The target is a glutaredoxin family protein from Planctomycetota.

Target sequence: MLGFGRSAGRQVEVFSREGCHLCEEVLATLARYRRRHRLEITVHDINSNPVWLENYHDKIPVVRIDGRDRFFGQVDEVLLRRVLDPGS

Starting nanobody (VHH), numbered sequentially along the chain: QVQLVESGGGSVQAGGSLRLSCAASGSIFSVYNMGWFRQAPGKEREGVAALHTRSGIKYYANSVKGRFTVSLDNAKNTVYLQMNSLKPEDTALYYCAAWSTNSFSLNPRRDEAYWGQGTQVTVSA

This is the structural model for those sequences.
């Protein structure tokens, strides 16, 4: 059963690989916003897809929000909050 | 110390759906990940889908993205695998797993894990 109510949650995808400490930090940061902003967070291992490996190997973690790549390497929480809640 | 009880396996025709359940009990406070693995005859066991129990972060194998959904009912300590648009190549013995390593990876060879007995999923053309 997926979510109920007005709107589906925000789709967040994190491009990562095993052993990436910066990726783990970004995931921990995103997890803190999950409930308030109804984030649906999915992790992609770039080693599992040759296109992702080619495009992202030197840029991970890459954070894609609602289909757009928004952050590379780290997440600035001020900017994150603006992306997730621009009208407040 | 962790017991896993699986249910929901069976036979369906291609295009069909199944929902697997895995209830966890015992020393579950040390479990950080729960998920599903599968093994077809003659193939290595592969990760299918998992989630991190504290954060809700989900992982999927590329072959099942868009078709399978993993979810957790915290009140029942039960993880589910909703399998839609099933294909003959999804035929396999499906295992529930639970593990304590705080890892964001579907690589079971790196983790200590508790395993269920497995439930057969058979998808006919």
């Amino acid at each position: 059963m997926l979510g109920f109510g007005r709107s589906a949650g925000r789709q967040v995808e994190v491009f990562s690989r095993e052993g990436c400490h910066l990726c783990e930090e970004v995931l921990a940061t995103l997890a803190r916003y999950r409930r308030r902003h109804r984030l649906e967070i999915t992790v992609h291992d770039i080693n599992s897809n040759p296109v992702w490996l080619e495009n992202y190997h030197d840029k991970i973690p890459v954070v894609r929000i609602d289909g757009r790549d928004r952050f590379f390497g780290q997440v600035d929480e001020v900017l994150l909050r603006r992306v997730l809640d621009p009208g407040s | 110390q962790v017991q896993l009880v699986e249910s929901g396996g069976g036979s369906v025709q291609a295009g069909g759906s199944l929902r697997l359940s895995c209830a966890a009990s015992g020393s579950i406070f040390s479990v950080y990940n729960m998920g599903w693995f599968r093994q077809a005859p003659g193939k290595e066991r592969e990760g299918v889908a998992a989630l991190h129990t504290r954060s809700g972060i989900k992982y999927y194998a590329n072959s099942v993205k868009g078709r399978f959904t993993v979810s957790l009912d915290n009140a029942k300590n039960t993880v589910y695998l909703q399998m839609n648009s099933l294909k003959p190549e999804d035929t396999a013995l499906y295992y529930c797993a639970a593990w304590s390593t705080n890892s964001f990876s579907l690589n079971p060879r790196r983790d200590e894990a508790y395993w269920g007995q497995g439930t057969q999923v058979t998808v006919s053309a």

All structures and binding outcomes described here come from computation, and none has been measured.

The first mutant is Y59K+N107S, and its predicted affinity is lower than that of the starting design. It exchanges an aromatic ring in the binder's CDR2 for a positive charge and shortens a polar side chain in CDR3. Neither sequence settles into a reliable pose on the target, so there are no contacts to explain the difference. The starting sequence remains the working design.

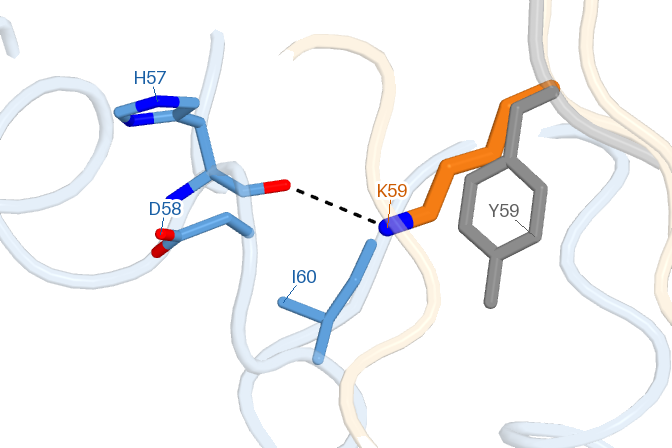
Y59K near target His57, Asp58 and Ile60, with the old binder laid onto the new pose, the old side chain in gray, the new one in orange and target residues in blue. Dashes in these pictures mark polar contacts in a single prediction; some don't hold up in repeat predictions, and the text doesn't count them.

With F104G, predicted affinity decreases. This replacement strips a large hydrophobic side chain from CDR3 and leaves a more flexible backbone. Either effect could matter, but the binder's placement is again too uncertain to tell, and Phe104 stays.

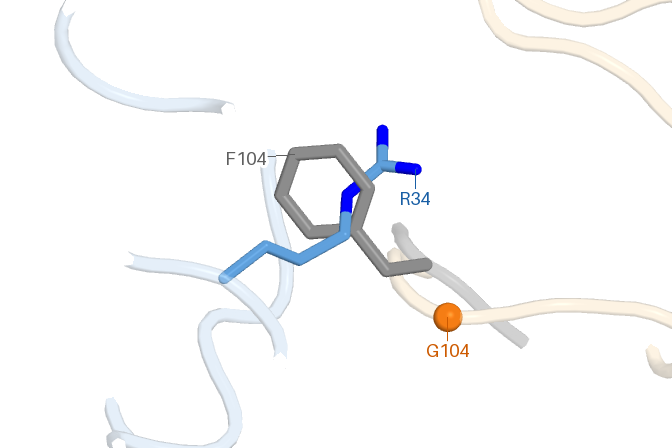
F104G and target Arg34, with the old binder laid onto the new pose.

H52R increases predicted affinity greatly. The complex was poorly defined with histidine at this CDR2 position, whereas the new Arg52 forms a salt bridge with Glu24 on a target helix. Arginine is longer than histidine and reliably positive, and its guanidinium group can donate hydrogen bonds to both oxygens of a carboxylate. That pairing probably helps fix the binder in one orientation. This mutant becomes the working design.

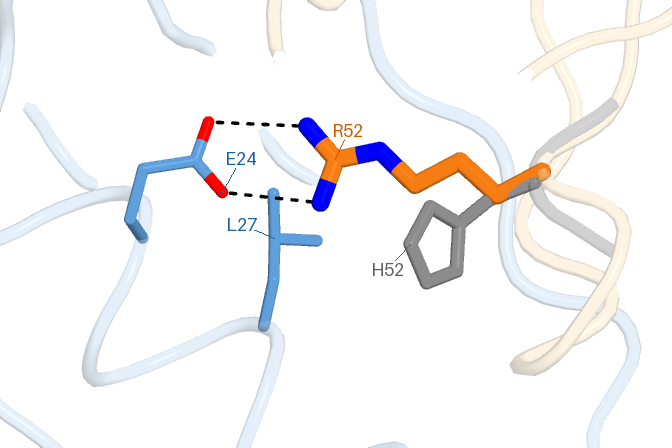
H52R with target Glu24 and Leu27.

For Y59I, predicted affinity is lower. The binder's Tyr59 rests against Val43 on a target strand, and isoleucine touches the same residue. Keeping a contact is evidently not the same as keeping its quality: the broad, flat ring may cover this surface better than a compact branched side chain can. Tyrosine is retained.

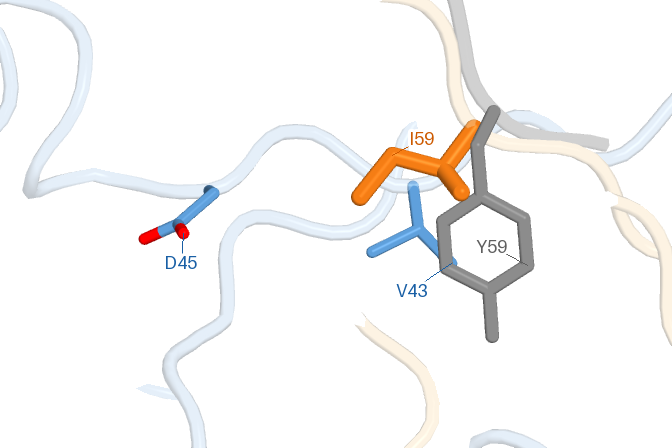
Y59I with target Val43 and Asp45.

Predicted affinity decreases sharply with I57R+S103H. In the working design, Ile57 of CDR2 lies against the target's Leu27 and Ile41, a hydrophobic patch where a helix meets a strand. Ser103 of CDR3 hydrogen-bonds to Glu18 in a target loop. The mutant has no dependable pose. A charge pressed into that nonpolar patch is a plausible cause, but the bulkier residue at 103 arrives with it and may contribute. Neither replacement is kept.

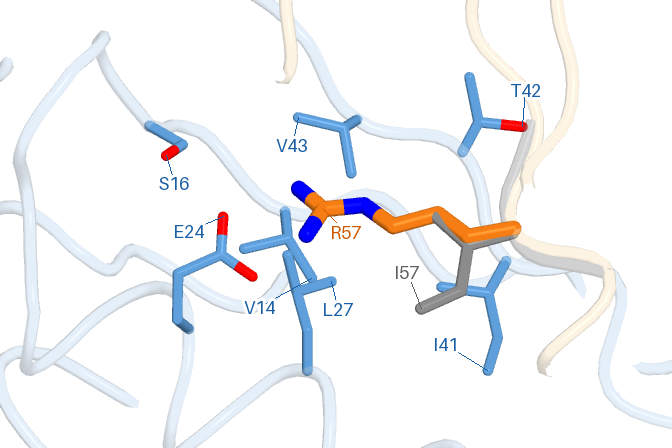
I57R laid onto the earlier design's pose, with target Val14, Ser16, Glu24, Leu27, Ile41, Thr42 and Val43.

R52Q+S103T+F104G gives a much lower predicted affinity. Glutamine cannot supply the charge that binder Arg52 offers to target Glu24. Threonine adds a methyl group beside the hydroxyl that reaches target Glu18, and glycine removes the Phe104 ring from the target's Arg17, Glu18, Val43 and Asp45. The model can no longer place the binder with confidence. With CDR2 and CDR3 disturbed together, the loss cannot be assigned to one replacement, and the working design is unchanged.

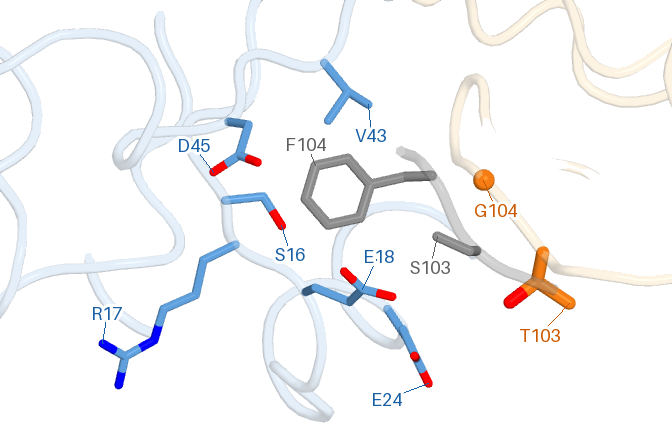
F104G and S103T with target Ser16, Arg17, Glu18, Glu24, Val43 and Asp45.

Under Y59L, predicted affinity decreases by a wide margin. The binder loses its well-defined pose, including the packing of Tyr59 against target Val43. Leucine and isoleucine are both hydrophobic, and both fall short of tyrosine here. The inference is that this position needs something more specific, perhaps the ring's shape or its hydroxyl, so Tyr59 stays.

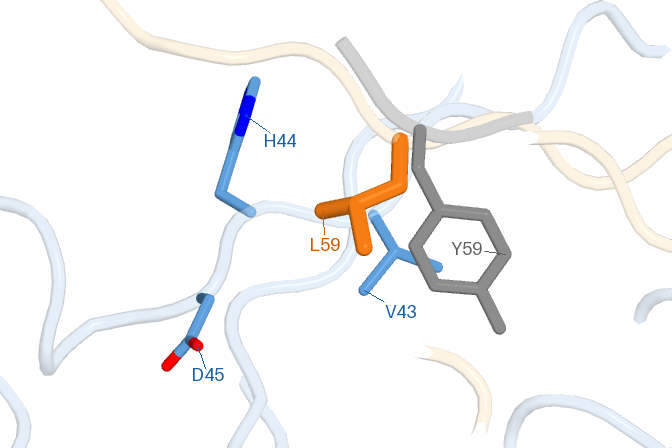
Y59L with target Val43, His44 and Asp45.

Predicted affinity increases with G56L+N107R. Gly56 in CDR2 only grazes the target's Arg34 and Ile41, while leucine packs against Arg34. Although arginine ends in a charge, its stem is hydrocarbon and makes a reasonable partner for a nonpolar side chain. In CDR3, Asn107 has no consistent partner, but Arg107 forms a salt bridge with Asp45 on the target strand. Either new contact could account for the gain, and both replacements enter the working design.

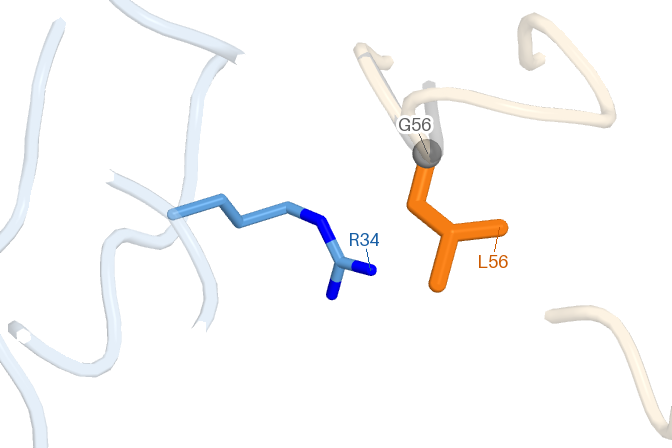
G56L with target Arg34.

L56H+Y59D makes predicted affinity much lower. It puts polar residues at CDR2 positions that were packing against the target, Leu56 on Arg34 and Tyr59 on Val43, and no trustworthy pose remains. Aspartate both removes the ring and brings a negative charge toward a strand that already carries the target's Asp45. That looks unfavorable, though the histidine's share of the loss is unknown. The mutant is set aside.

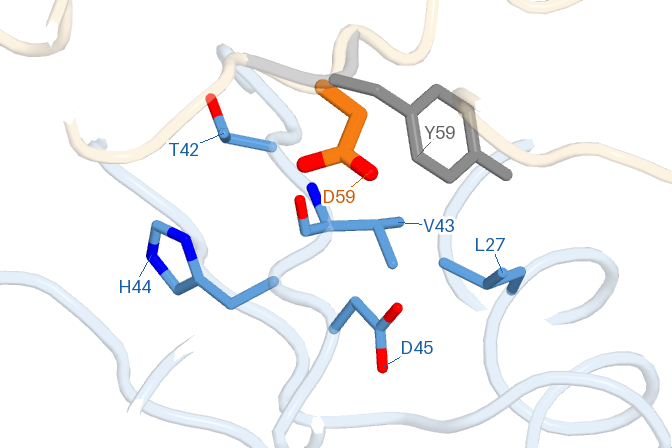
Y59D laid onto the earlier design's pose, with target Leu27, Thr42, Val43, His44 and Asp45.

For R52K+I57V, the decrease in predicted affinity is large. Both replacements look conservative, yet Lys52 fails to hold the salt bridge that Arg52 makes with target Glu24. Val57 still touches the same target residues as isoleucine, namely Leu27, Ile41 and Val43. The missing bridge is the more visible explanation, and it suggests that arginine's reach and geometry matter along with its charge. Valine may also fill the patch less completely. The working design keeps Arg52 and Ile57.

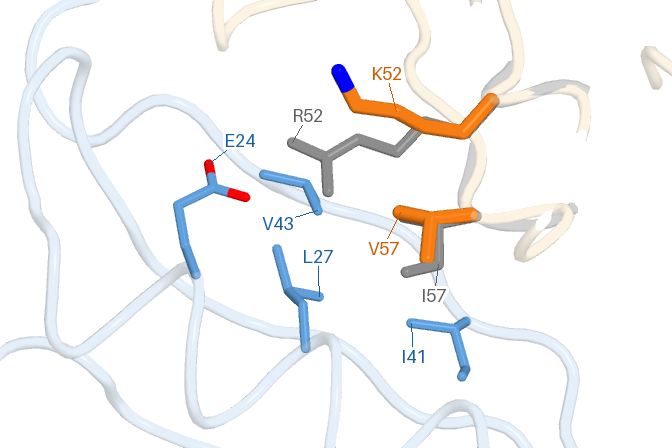
I57V and R52K with target Glu24, Leu27, Ile41 and Val43.

R52I on its own leaves predicted affinity far lower. Isoleucine cannot pair with target Glu24 and finds no other lasting contact. A salt bridge appears elsewhere, between the binder's Lys65 and the target's Glu13, but it does not make up the loss. Because only one residue changes, this is direct evidence that the modelled complex depends on Arg52, which is retained.

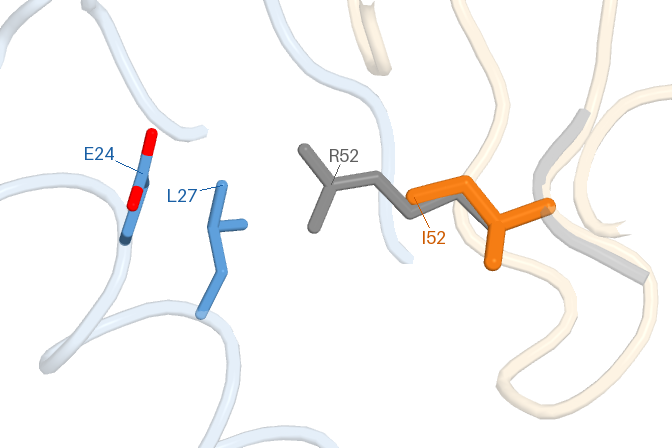
R52I with target Glu24 and Leu27.

With S55A+L56A+F104Y, predicted affinity decreases steeply. In the working design, binder Ser55 makes a backbone hydrogen bond with target Arg34, and Leu56 leans on the same residue. Phe104 lies against the target's Ser16, Arg17 and Glu18. The mutant trims the CDR2 side chains and adds a hydroxyl to the CDR3 ring, and its pose becomes uncertain. Lost packing at one site or crowding at the other could be responsible. None of these replacements is carried forward.

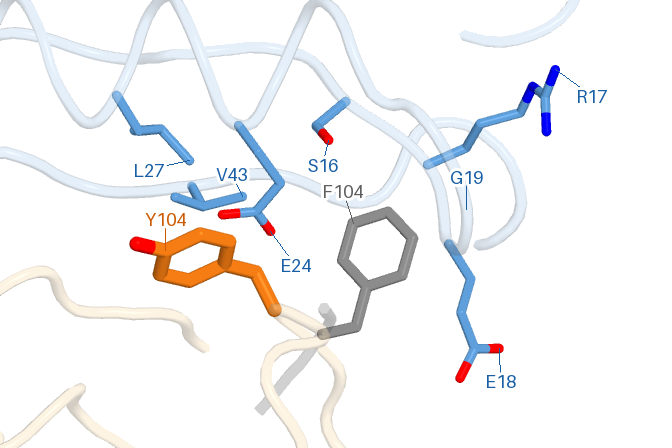
F104Y with target Ser16, Arg17, Glu18, Gly19, Glu24, Leu27 and Val43.

Predicted affinity is also much lower for I57V+F104H. Binder Val57 again preserves the contacts with target Leu27, Ile41 and Val43. His104, smaller and more polar than phenylalanine, keeps hold of target Glu18 but no longer packs against Ser16 or Arg17. This reduced coverage of the loop may explain the result. However, both mutants containing Val57 fare badly, so valine cannot be assumed harmless. The working design stands.

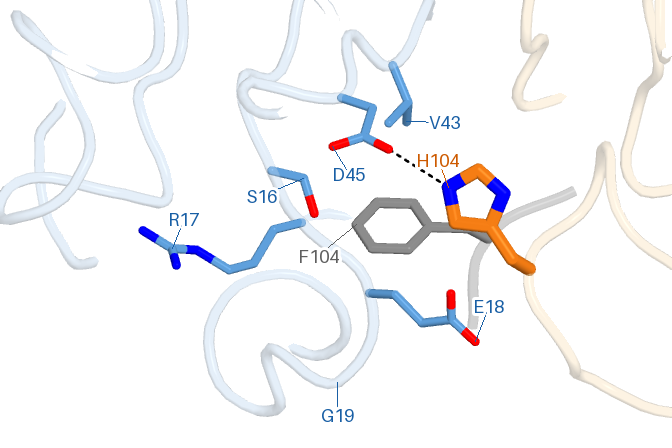
F104H with target Ser16, Arg17, Glu18, Gly19, Val43 and Asp45.

P108R increases predicted affinity. Neither proline nor arginine at this CDR3 position touches the target consistently, so the contacts do not explain the gain. Removing proline may let the loop adopt another shape, or the added positive charge may suit a target face bearing Glu18, Glu24 and Asp45. Both ideas are conjecture. Arg108 joins the working design.

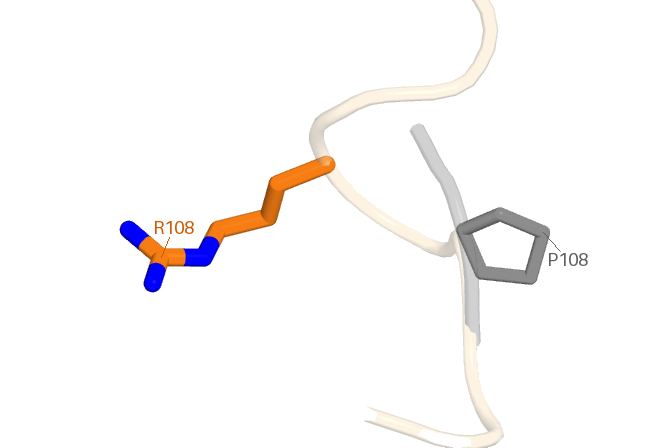
P108R, with the old binder laid onto the new pose and no target residue close enough to be drawn.

K58W+S103N brings a large decrease in predicted affinity. The binder's Lys58 in CDR2 forms a salt bridge with target Glu40, while its backbone hydrogen-bonds to the backbone of Ile41 and Val43, much as neighboring strands pair in a sheet. Tryptophan removes the charge, and its bulk could disturb that pairing. Asparagine meanwhile replaces the serine that bonds to target Glu18. The mutant has no convincing pose, the two effects cannot be separated, and both replacements are dropped.

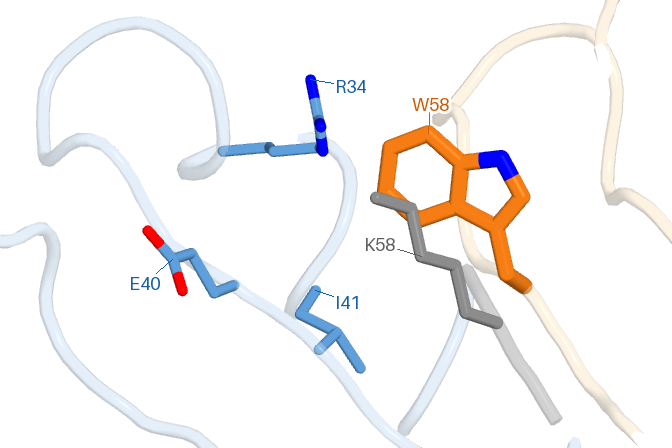
K58W with target Arg34, Glu40 and Ile41.

For S55T+S103T+E112V, predicted affinity is higher. Thr55 in CDR2 keeps the backbone hydrogen bond with target Arg34 and adds packing against Ala31 on the same helix, presumably through its extra methyl group. In CDR3, Thr103 gives up the hydrogen bond that serine made to target Glu18. Position 112 has no regular target contact before or after, although valine removes a negative charge from a binder that faces several carboxylates.

Other contacts shift as well. The binder's Ser105 now hydrogen-bonds to target Glu18, Arg108 forms a salt bridge with that same glutamate, and Arg107 regains its bridge to Asp45. Binder Ile57 and Phe104 both lose contact with target Val43. The gain may come from the added helix packing, the rearranged CDR3 or both, and all three replacements are kept.

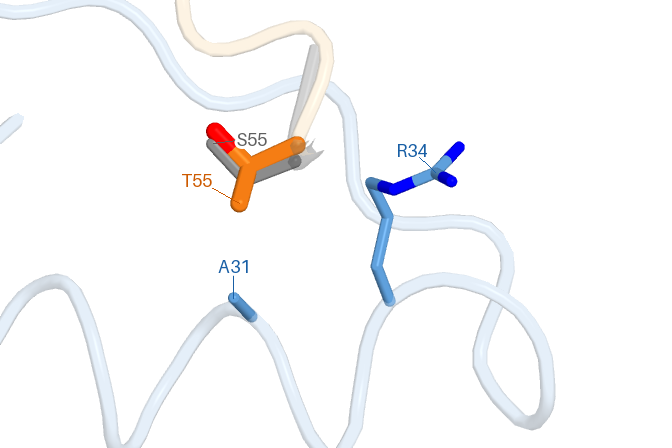
S55T with target Ala31 and Arg34.

This mutant is the best design overall. It carries H52R+S55T+G56L+S103T+N107R+P108R+E112V, and it has a confidently modelled interface and a far higher predicted affinity than the starting nanobody.

Final sequence: QVQLVESGGGSVQAGGSLRLSCAASGSIFSVYNMGWFRQAPGKEREGVAALRTRTLIKYYANSVKGRFTVSLDNAKNTVYLQMNSLKPEDTALYYCAAWSTNTFSLRRRRDVAYWGQGTQVTVSA

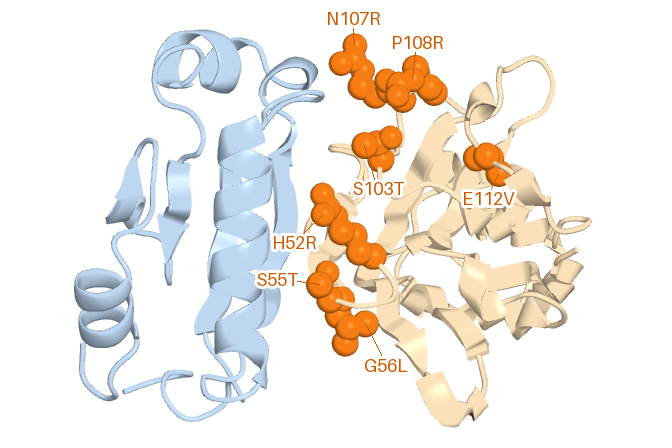
The whole final complex, with the target in pale blue, the binder in pale orange and the side chains that differ from the start as orange spheres.

Against this target, the predictions favor a binder that lays CDR2 along the target strand from Glu40 to Val43 and meets the surrounding carboxylates with positive side chains. The clearest preference is for arginine at binder position 52, facing target Glu24. The binder's Lys58 pairs with Glu40 and makes backbone bonds to the strand, while Arg107 and Arg108 in CDR3 meet Asp45 and Glu18. Glu18 also accepts a hydrogen bond from a small hydroxyl side chain, finally that of binder Ser105.

Among these charges, the predictions favor close packing: binder Thr55 on target Ala31, Leu56 on Arg34, Ile57 on Leu27 and Ile41, and the Tyr59 ring on Val43. The binder's framework extends the interface, with Tyr60 against target Thr42, Asn62 hydrogen-bonded to Ser48 and Lys65 engaging His44, although these positions are never varied.

The modelled outcomes argue most directly against giving up Arg52 or exchanging Tyr59 for an aliphatic residue. Combined replacements give weaker grounds to avoid a charged or smaller residue at 57, a shorter or more polar one at 56, and a bulky neutral one at 58. Phe104 is also best left in place, since every mutant that replaces it has lower predicted affinity, even though it is not among the steady contacts of the final complex.